Side-chain replacements in an antibody Fv against a Stigmatella glyoxalase-family protein

An arginine on a strand of the target stood out in this site, because both chains of the antibody Fv met it, one with a glutamate and a threonine, the other with a phenylalanine. The target was a glyoxalase/bleomycin resistance protein/dioxygenase from Stigmatella. All structures and effects described here were predicted, and none rests on a measurement.

Target sequence: MNHLALVACDVPGMERFYRDYFGFQPGHGPGFLIGDRGFLLSIEPVEVPPEIPAWLHHGFHLASRSELLALHERMRERGVAMVEPVKEQGATVVFFCRDPGGYLVEVRARASP

Starting Fv: VH: QVQLQESGPGLVKPSETLSLTCTVSGFPVSSYDLHWVRQAPGKGLEWLGVIFFRGSTYYNTPFTSRLTISVDTSKNQFSLKLSSVTAADTAVYYCAREKSTYIDHWGQGTLVTVSS VL: EIVLTQSPDFQSVTPKEKVTITCRASQSLGNFLHWYQQKPDQSPKLLIKHKSRLASGIPSRFSGSGSGTDFTLTINSLEAEDAATYYCQQSHNTPWTFGQGTKLEIK

A model of the two together, with the target as the first chain:
Amino acid sequence: MNHLALVACDVPGMERFYRDYFGFQPGHGPGFLIGDRGFLLSIEPVEVPPEIPAWLHHGFHLASRSELLALHERMRERGVAMVEPVKEQGATVVFFCRDPGGYLVEVRARASP
Amino acid sequence: QVQLQESGPGLVKPSETLSLTCTVSGFPVSSYDLHWVRQAPGKGLEWLGVIFFRGSTYYNTPFTSRLTISVDTSKNQFSLKLSSVTAADTAVYYCAREKSTYIDHWGQGTLVTVSS
Amino acid sequence: EIVLTQSPDFQSVTPKEKVTITCRASQSLGNFLHWYQQKPDQSPKLLIKHKSRLASGIPSRFSGSGSGTDFTLTINSLEAEDAATYYCQQSHNTPWTFGQGTKLEIK
Repeated sequence: MNHLALVACDVPGMERFYRDYFGFQPGHGPGFLIGDRGFLLSIEPVEVPPEIPAWLHHGFHLASRSELLALHERMRERGVAMVEPVKEQGATVVFFCRDPGGYLVEVRARASP
Repeated sequence: QVQLQESGPGLVKPSETLSLTCTVSGFPVSSYDLHWVRQAPGKGLEWLGVIFFRGSTYYNTPFTSRLTISVDTSKNQFSLKLSSVTAADTAVYYCAREKSTYIDHWGQGTLVTVSS
Repeated sequence: EIVLTQSPDFQSVTPKEKVTITCRASQSLGNFLHWYQQKPDQSPKLLIKHKSRLASGIPSRFSGSGSGTDFTLTINSLEAEDAATYYCQQSHNTPWTFGQGTKLEIK
């Protein structure tokens, strides 16, 4: 998988979210972001936000439990919408939040190493 | 055609467990986040908790030790159990469906009275 | 937990008047603020989702506005059938919370 396209009413807010929290860089024009290994995230403007199925989400894997906890605290301090709190799931730690467009975002890391 | 219907005993004795079932039609319970909300007589709405589509739950802080929400996909139902009830738990109980961060459908509500 | 404070608690209004109900949040909510209408002895009904988007079947005399921590429900020309209690609700964070409600009665 090499790209994801989302729609949003607030494209700049969506760009800031992914740049601030997931290390995306500006891409080729407004609404385009480039992540790890050239992954393309495009955010297209709409006037009415879509209805998003409850099960539809995308996710990020972080290198460590400590990075996940630091990101979670930084997101919480800055008022990111928090859906499910940090929870251990077997050998992983996970939480769920929402981006400004209402998309569900899963964040995971290995509990150890 | 989306419908939610609460059912269960209307009277529960103090210290016992309040048990309600929400039977749904027009959608599968496995595809939505599902909520319980209650309203004491003459009072406002109080959010109790949610069961997320993937089966995890989150309960409002006052209820974390007493509340269980579960789902039965084969019957297309989800349920609420509230243990160790008191008169303060007397309320109309609503089941509700979430769509994209808001409740789009509510059940009819069922009054549960906690009394000897 | 996010606290929602509605104003007023109660209002007696004349048909055809403009009614404004406010909801103030203890932190910024983005788009995750919704309004419900509850008529006597009925279930709540979704009125406005995401601050300003009318739910299906809701008359255009209803509107929502606001941002950050301050949100407003407006009924532009009140009808007798609008006598109800109105609740704001946030879904920004779990636990979800409701405002205490605003009851409208017709004079």

Binder residues are marked HC for the heavy chain or LC for the light chain, and numbering is sequential along each chain. Each mutant was built on and compared with the reference, the best design up to that point.

In the starting model, HC Glu98 formed a salt bridge with target Arg98, while HC Thr101 and LC Phe32 packed against it. CDR-H2 covered target Ala54, Trp55, Phe96 and Val83 to Pro85. CDR-L3 hydrogen-bonded to the backbone of target Gly79, Met82 and Val83, and CDR-H3 shared target Glu51 with framework residue LC Lys49.

The double replacement HC Arg54Phe/Ser100Glu made predicted binding much weaker. In the reference, HC Arg54 of CDR-H2 rested against target Phe96, and HC Ser100 of CDR-H3 lay at the edge of target Pro50, Glu51 and Ile52. The mutant could not be placed reliably, so its contacts were unknown. A glutamate beside target Glu51 might be repelled, but this could not be separated from the loss of the arginine.

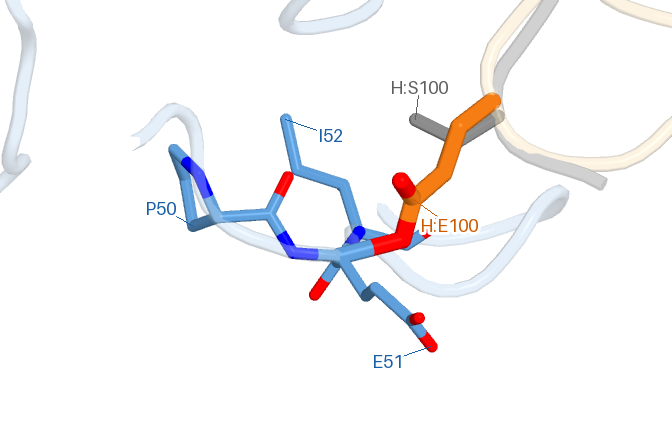
HC Ser100Glu beside target Pro50, Glu51 and Ile52, with the old side chain in gray, the new one in orange and target residues in blue. Dashes in these pictures mark polar contacts in a single prediction; the text follows the consensus of the predictions, so the two can differ.

With LC Phe32Gln, predicted affinity decreased sharply. The CDR-L1 ring had packed against target Arg98 and Gly102, and no dependable binding mode emerged for the glutamine. An aromatic ring offers a broad surface to an arginine side chain and to the exposed backbone at a glycine, which a flexible amide probably could not match.

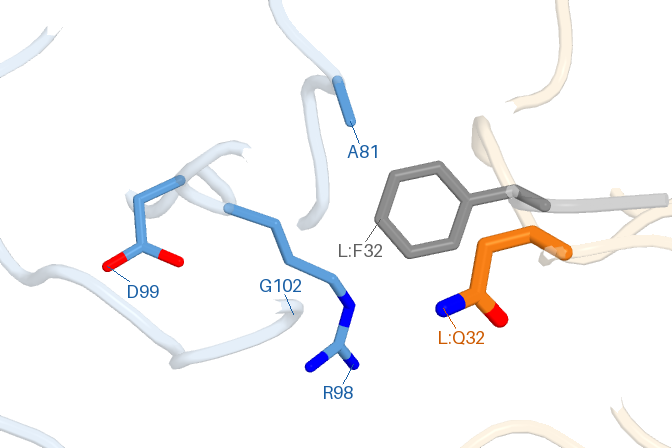
LC Phe32Gln with target Ala81, Arg98, Asp99 and Gly102.

LC Asn31Met was expected to enhance affinity greatly. The asparagine in CDR-L1 had only grazed target Pro100, whereas methionine packed against target Pro49 and Gly101. Its longer, nonpolar side chain apparently suited the space between these target loops. Elsewhere, HC Ser100 gained a hydrogen bond to the backbone of target Pro50 and LC Arg53 met target Val48, although HC Lys99 no longer packed against target Glu51. This mutant became the reference.

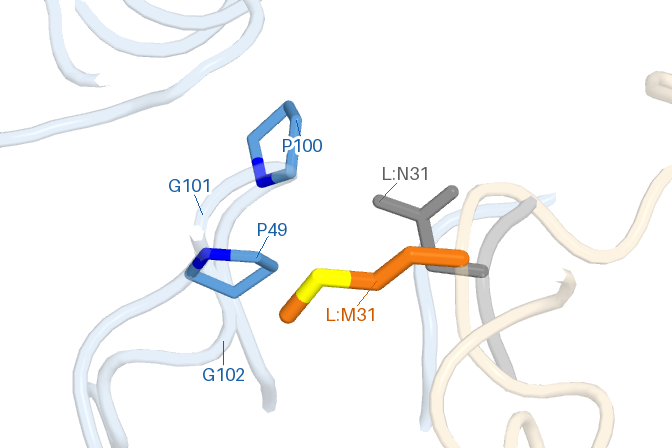
LC Asn31Met with target Pro49, Pro100, Gly101 and Gly102.

After LC Thr94Tyr in CDR-L3, the modelled interface deteriorated. Threonine had paired its backbone with that of target Met82, hydrogen-bonded to the backbone of target Val83 and packed against the same valine. Tyrosine kept only the packing, and the backbone bond between LC His92 and target Met82 also disappeared, suggesting that the bulky ring disturbed the fit of the loop. LC Arg53 exchanged a bond to target Glu47 for contacts with target Pro49 and Glu51, which evidently did not compensate.

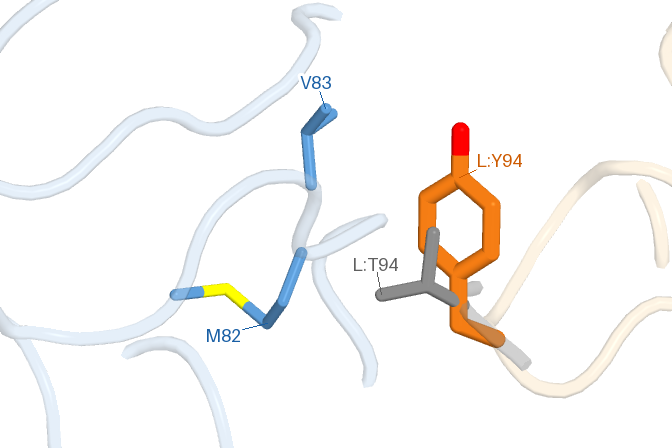
LC Thr94Tyr with target Met82 and Val83.

HC Phe53Trp increased predicted affinity. Phenylalanine at this CDR-H2 position had lain against target Ala54 and Trp55. Tryptophan preserved that packing, extended it to target His57 and added a hydrogen bond to the backbone of target Ala54. The indole's larger surface and NH donor plausibly explained the gain. HC Ser100 also switched a hydrogen bond from target Pro50 to Glu51, and LC Arg53 lost its bond to the backbone of target Glu47. The replacement was carried forward alongside LC Met31.

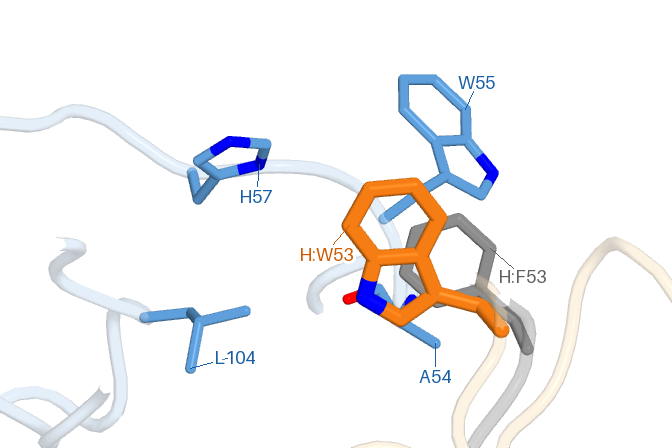
HC Phe53Trp with target Ala54, Trp55, His57 and Leu104.

For HC Tyr32Gln in CDR-H1, predicted binding was weaker. Old and new side chains alike only skimmed target Ala54, so direct contacts did not explain the result. HC Ser100 lost its hydrogen bond and packing with target Glu51, raising the possibility that the tyrosine helped position CDR-H3.

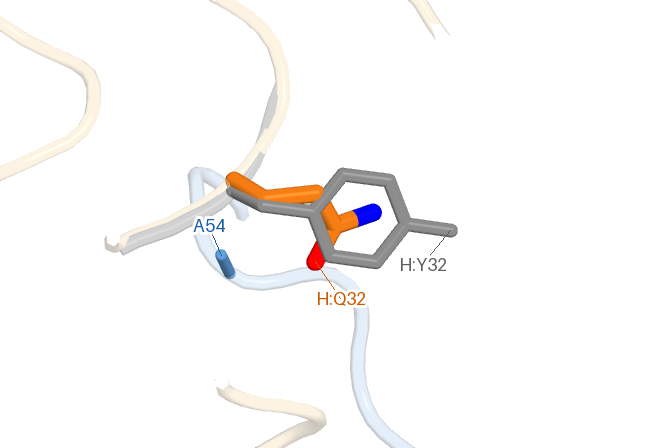
HC Tyr32Gln with target Ala54.

Combining HC Tyr58Ile/LC Phe32Met was expected to reduce affinity severely. Isoleucine in CDR-H2 still packed against target Pro85, as tyrosine had. Methionine, however, gave up the phenylalanine's packing with target Ala81, Arg98 and Gly102, keeping only a marginal contact with the glycine. HC Thr57 lost its bond to target Lys87, and HC Ser100 came away from target Glu51. Removal of the LC ring was a likely contributor, given LC Phe32Gln, but neither replacement was tested alone.

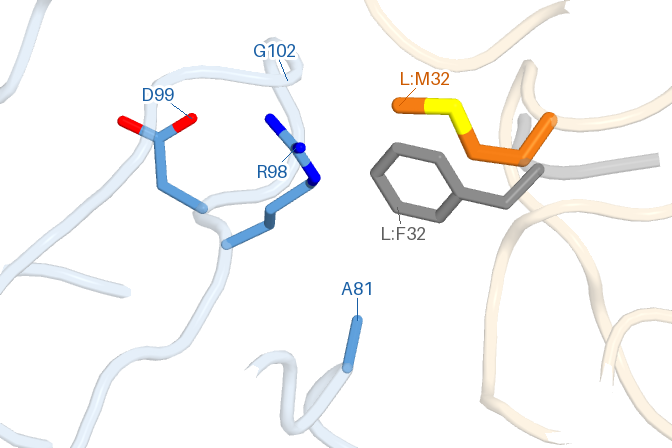
LC Phe32Met with target Ala81, Arg98, Asp99 and Gly102.

HC Ser100Ile caused a large decrease in predicted affinity. In the reference, this serine packed against target Glu51 and hydrogen-bonded both to it and to the backbone of target Ile52. The mutant's position on the target was too uncertain for contacts to be read. A branched hydrocarbon has no hydrogen-bonding group and may also have crowded the target loop.

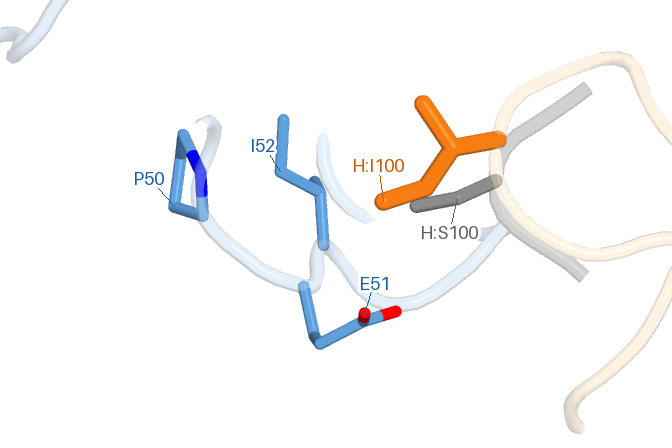
HC Ser100Ile with target Pro50, Glu51 and Ile52.

With HC Phe52Asn, the modelled interface deteriorated markedly. The CDR-H2 phenylalanine had covered target Val83 and Glu84, while asparagine offered only a hydrogen bond to the glutamate. HC Tyr58 also engaged target Glu84, but HC Ser56 lost its bond there, and the salt bridge from HC Glu98 to target Arg98 broke. New polar contacts seemed a poor substitute for the ring's packing.

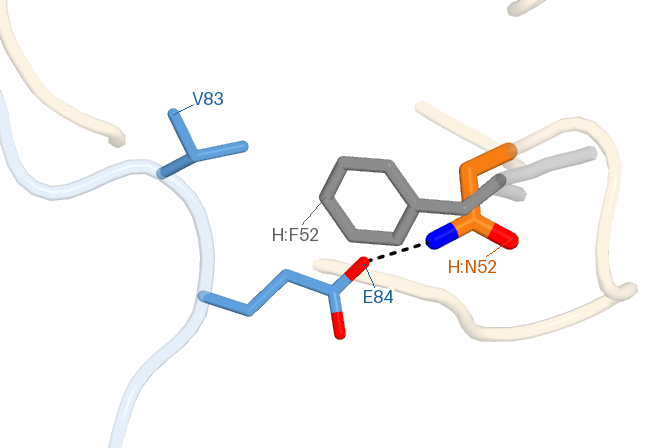
HC Phe52Asn with target Val83 and Glu84.

HC Ser56Lys, in the same loop, gave far weaker predicted binding. Serine had hydrogen-bonded to target Glu84, and the lysine mutant yielded no trustworthy arrangement of the complex. Although lysine complements glutamate in charge, it may have been too long for a place that suited a short hydroxyl side chain, or too close to target Lys87.

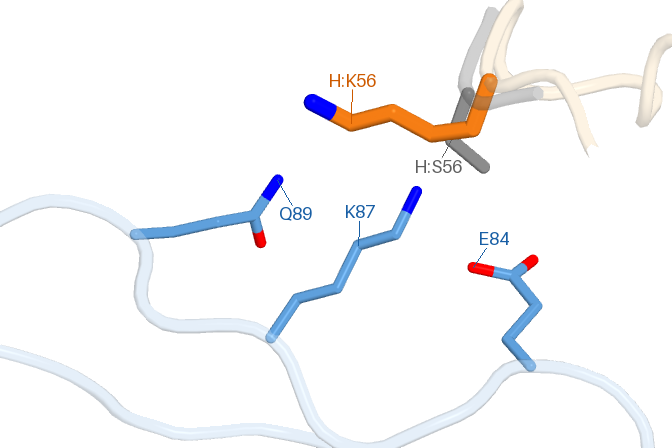
HC Ser56Lys with target Glu84, Lys87 and Gln89.

For HC Trp53Tyr, predicted affinity decreased. Tyrosine retained packing with target Ala54 and Trp55 but lost the contact with target His57 and the bond to the alanine's backbone. It thus resembled the original phenylalanine, suggesting that the shape of the indole and the placement of its donor mattered more than simply having a polar aromatic group.

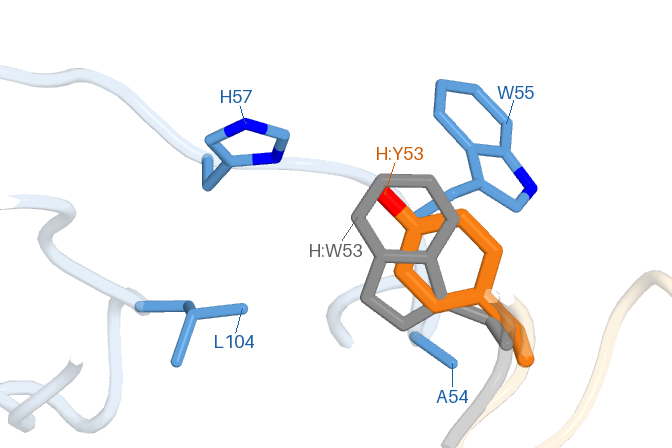
HC Trp53Tyr with target Ala54, Trp55, His57 and Leu104.

The CDR-H3 replacement HC Thr101Ala was expected to reduce affinity. Threonine had packed against target Arg98, which alanine scarcely reached, so the shorter side chain probably left a gap. Packing was also lost between LC Thr94 and target Val83, while HC Lys99 took over from HC Ser100 in packing against target Glu51.

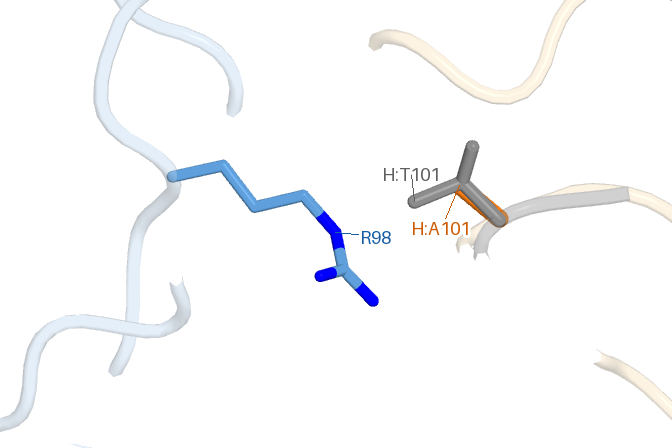
HC Thr101Ala with target Arg98.

HC Ser100Asn left predicted binding about the same. Asparagine retained the packing with target Glu51 and the bond to the backbone of target Ile52, though not the serine's bond to the glutamate. Target Glu51 gained a salt bridge with HC Lys99 while losing its links to LC Lys49 and HC Tyr102, and LC Met31 slipped off target Pro49. Set beside isoleucine, this suggested a preference for a compact, neutral hydrogen-bonding residue. The reference kept serine.

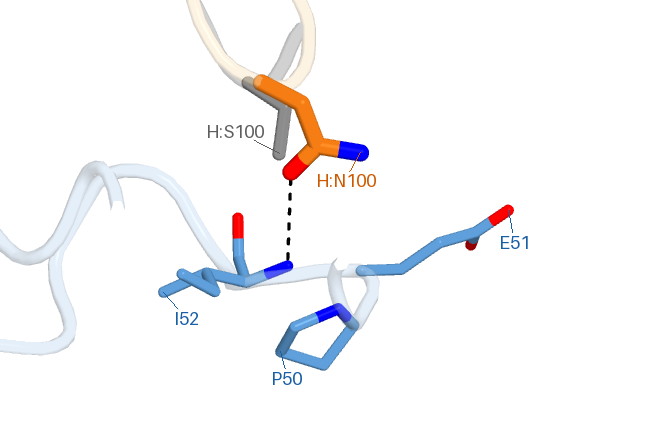
HC Ser100Asn with target Pro50, Glu51 and Ile52.

In the mutant HC Thr57Asp/LC His92Glu, predicted affinity decreased steeply. The backbone of HC Thr57 in CDR-H2 had hydrogen-bonded to target Lys87, with which aspartate made only a glancing contact. In CDR-L3, glutamate preserved the histidine's packing with target Ala81 and backbone pairing with target Met82, but lost its bond to the backbone of target Gly79. A carboxylate cannot donate to a backbone carbonyl, which may explain that loss. Each replacement's share of the outcome remained unresolved.

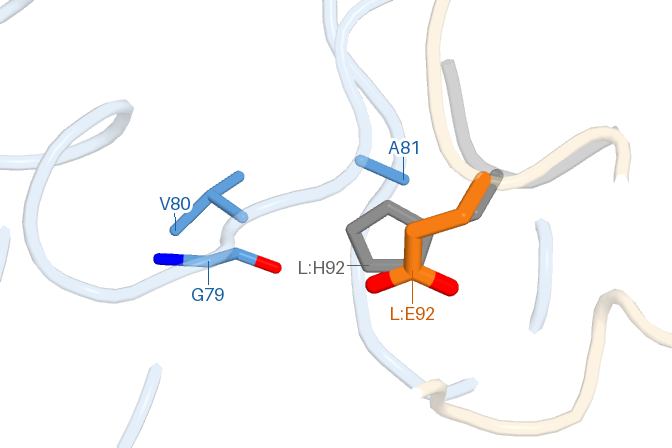
LC His92Glu with target Gly79, Val80 and Ala81.

LC Met31Ile/Arg53His produced no clear change in predicted affinity. Methionine had packed against target Pro49, whereas isoleucine only brushed it and target Pro100 to Gly102. In CDR-L2, histidine kept the arginine's contact with target Val48 and added target Pro49, which LC His50 now met as well. A loss at one position may have offset a gain at the other. The pair was not adopted.

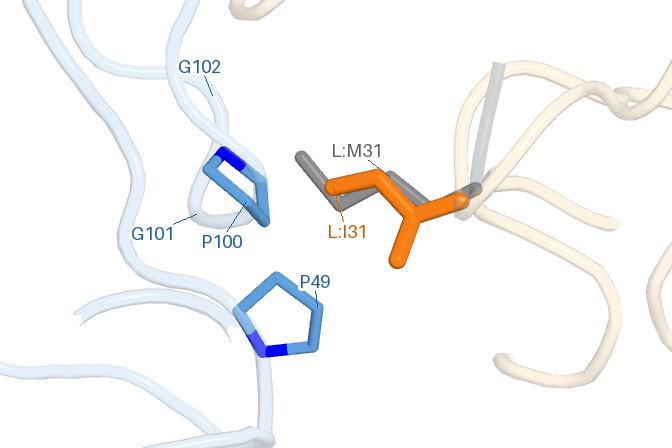
LC Met31Ile with target Pro49, Pro100, Gly101 and Gly102.

With HC Tyr102Asn, predicted binding was essentially unchanged. The CDR-H3 tyrosine had hydrogen-bonded to target Glu51, while asparagine found no lasting partner on the target, and HC Ser100 stopped packing against that glutamate. The tyrosine's bond appeared dispensable, perhaps because target Glu51 had other partners available. The reference stayed as it was.

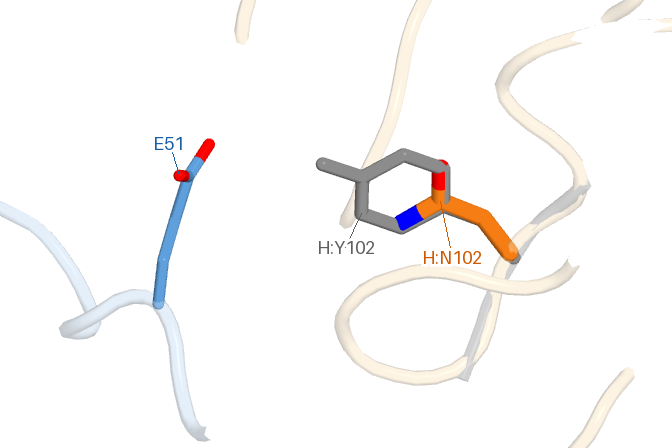
HC Tyr102Asn with target Glu51.

For HC Ser31Gly/LC Arg53His, predicted binding was stronger. Glycine in CDR-H1, like serine, stayed at the fringe of target Ala54 and Trp55. Histidine again extended the arginine's packing from target Val48 to Pro49, joined by LC His50. HC Lys99 gained packing and a salt bridge with target Glu51 as HC Ser100 released it. Closer cover of the nonpolar valine and proline may have helped, as may glycine's backbone freedom, but neither replacement was isolated. Both entered the reference.

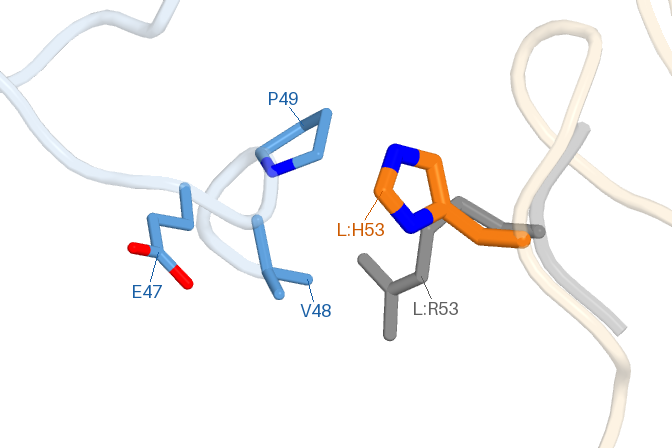
LC Arg53His with target Glu47, Val48 and Pro49.

HC Lys99Arg was expected to leave affinity much as it was. Arginine reproduced the lysine's packing and salt bridge with target Glu51, so either long, positive side chain seemed to serve at this CDR-H3 position. Lysine was retained.

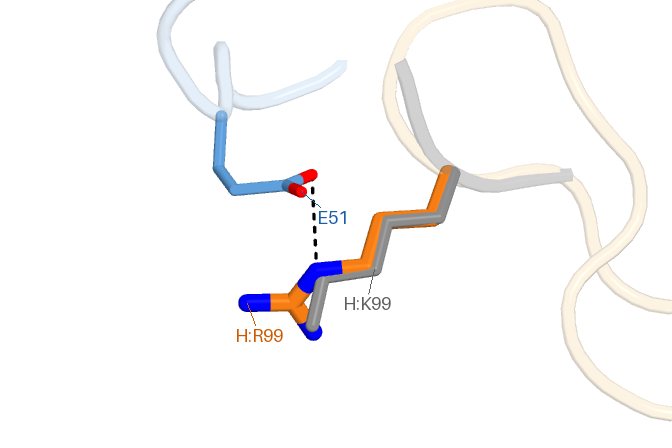
HC Lys99Arg with target Glu51.

The best design overall carried HC Ser31Gly/Phe53Trp and LC Asn31Met/Arg53His. Its predicted binding was much stronger than that of the starting Fv, and its interface was modelled with confidence.

Final Fv: VH: QVQLQESGPGLVKPSETLSLTCTVSGFPVSGYDLHWVRQAPGKGLEWLGVIFWRGSTYYNTPFTSRLTISVDTSKNQFSLKLSSVTAADTAVYYCAREKSTYIDHWGQGTLVTVSS VL: EIVLTQSPDFQSVTPKEKVTITCRASQSLGMFLHWYQQKPDQSPKLLIKHKSHLASGIPSRFSGSGSGTDFTLTINSLEAEDAATYYCQQSHNTPWTFGQGTKLEIK

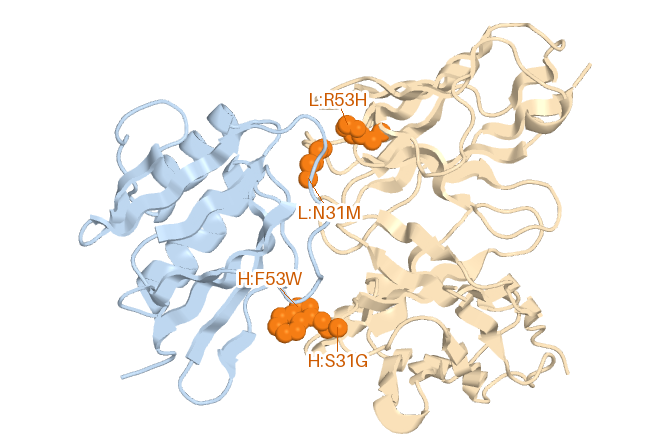
The whole final complex, with the target in pale blue, the binder in pale orange and the side chains that differ from the start as orange spheres.

Against this target, the predictions favored an interface carried by aromatic packing: LC Phe32 against target Ala81, Arg98 and Gly102, HC Phe52 over target Val83 and Glu84, and tryptophan at HC position 53 against target Ala54, Trp55 and His57. Around target Arg98, they favored the bulk of HC Thr101 over alanine, and the best model retained the salt bridge from HC Glu98. Near target Pro49 they preferred a nonpolar residue such as methionine at LC position 31, with LC His53 favored in combination with HC Gly31.

At the polar contacts, the predictions favored compact side chains: HC Ser56 at target Glu84, serine or asparagine at HC position 100 by target Ile52, and LC Thr94 where CDR-L3 paired with the backbone of target Met82. Target Glu51 accepted lysine or arginine at HC position 99 and did not appear to need HC Tyr102. The changes to avoid, by the same predictions, were amides in place of HC Tyr32, HC Phe52 or LC Phe32, long or bulky residues at the compact polar positions, and the acidic pair at HC position 57 and LC position 92.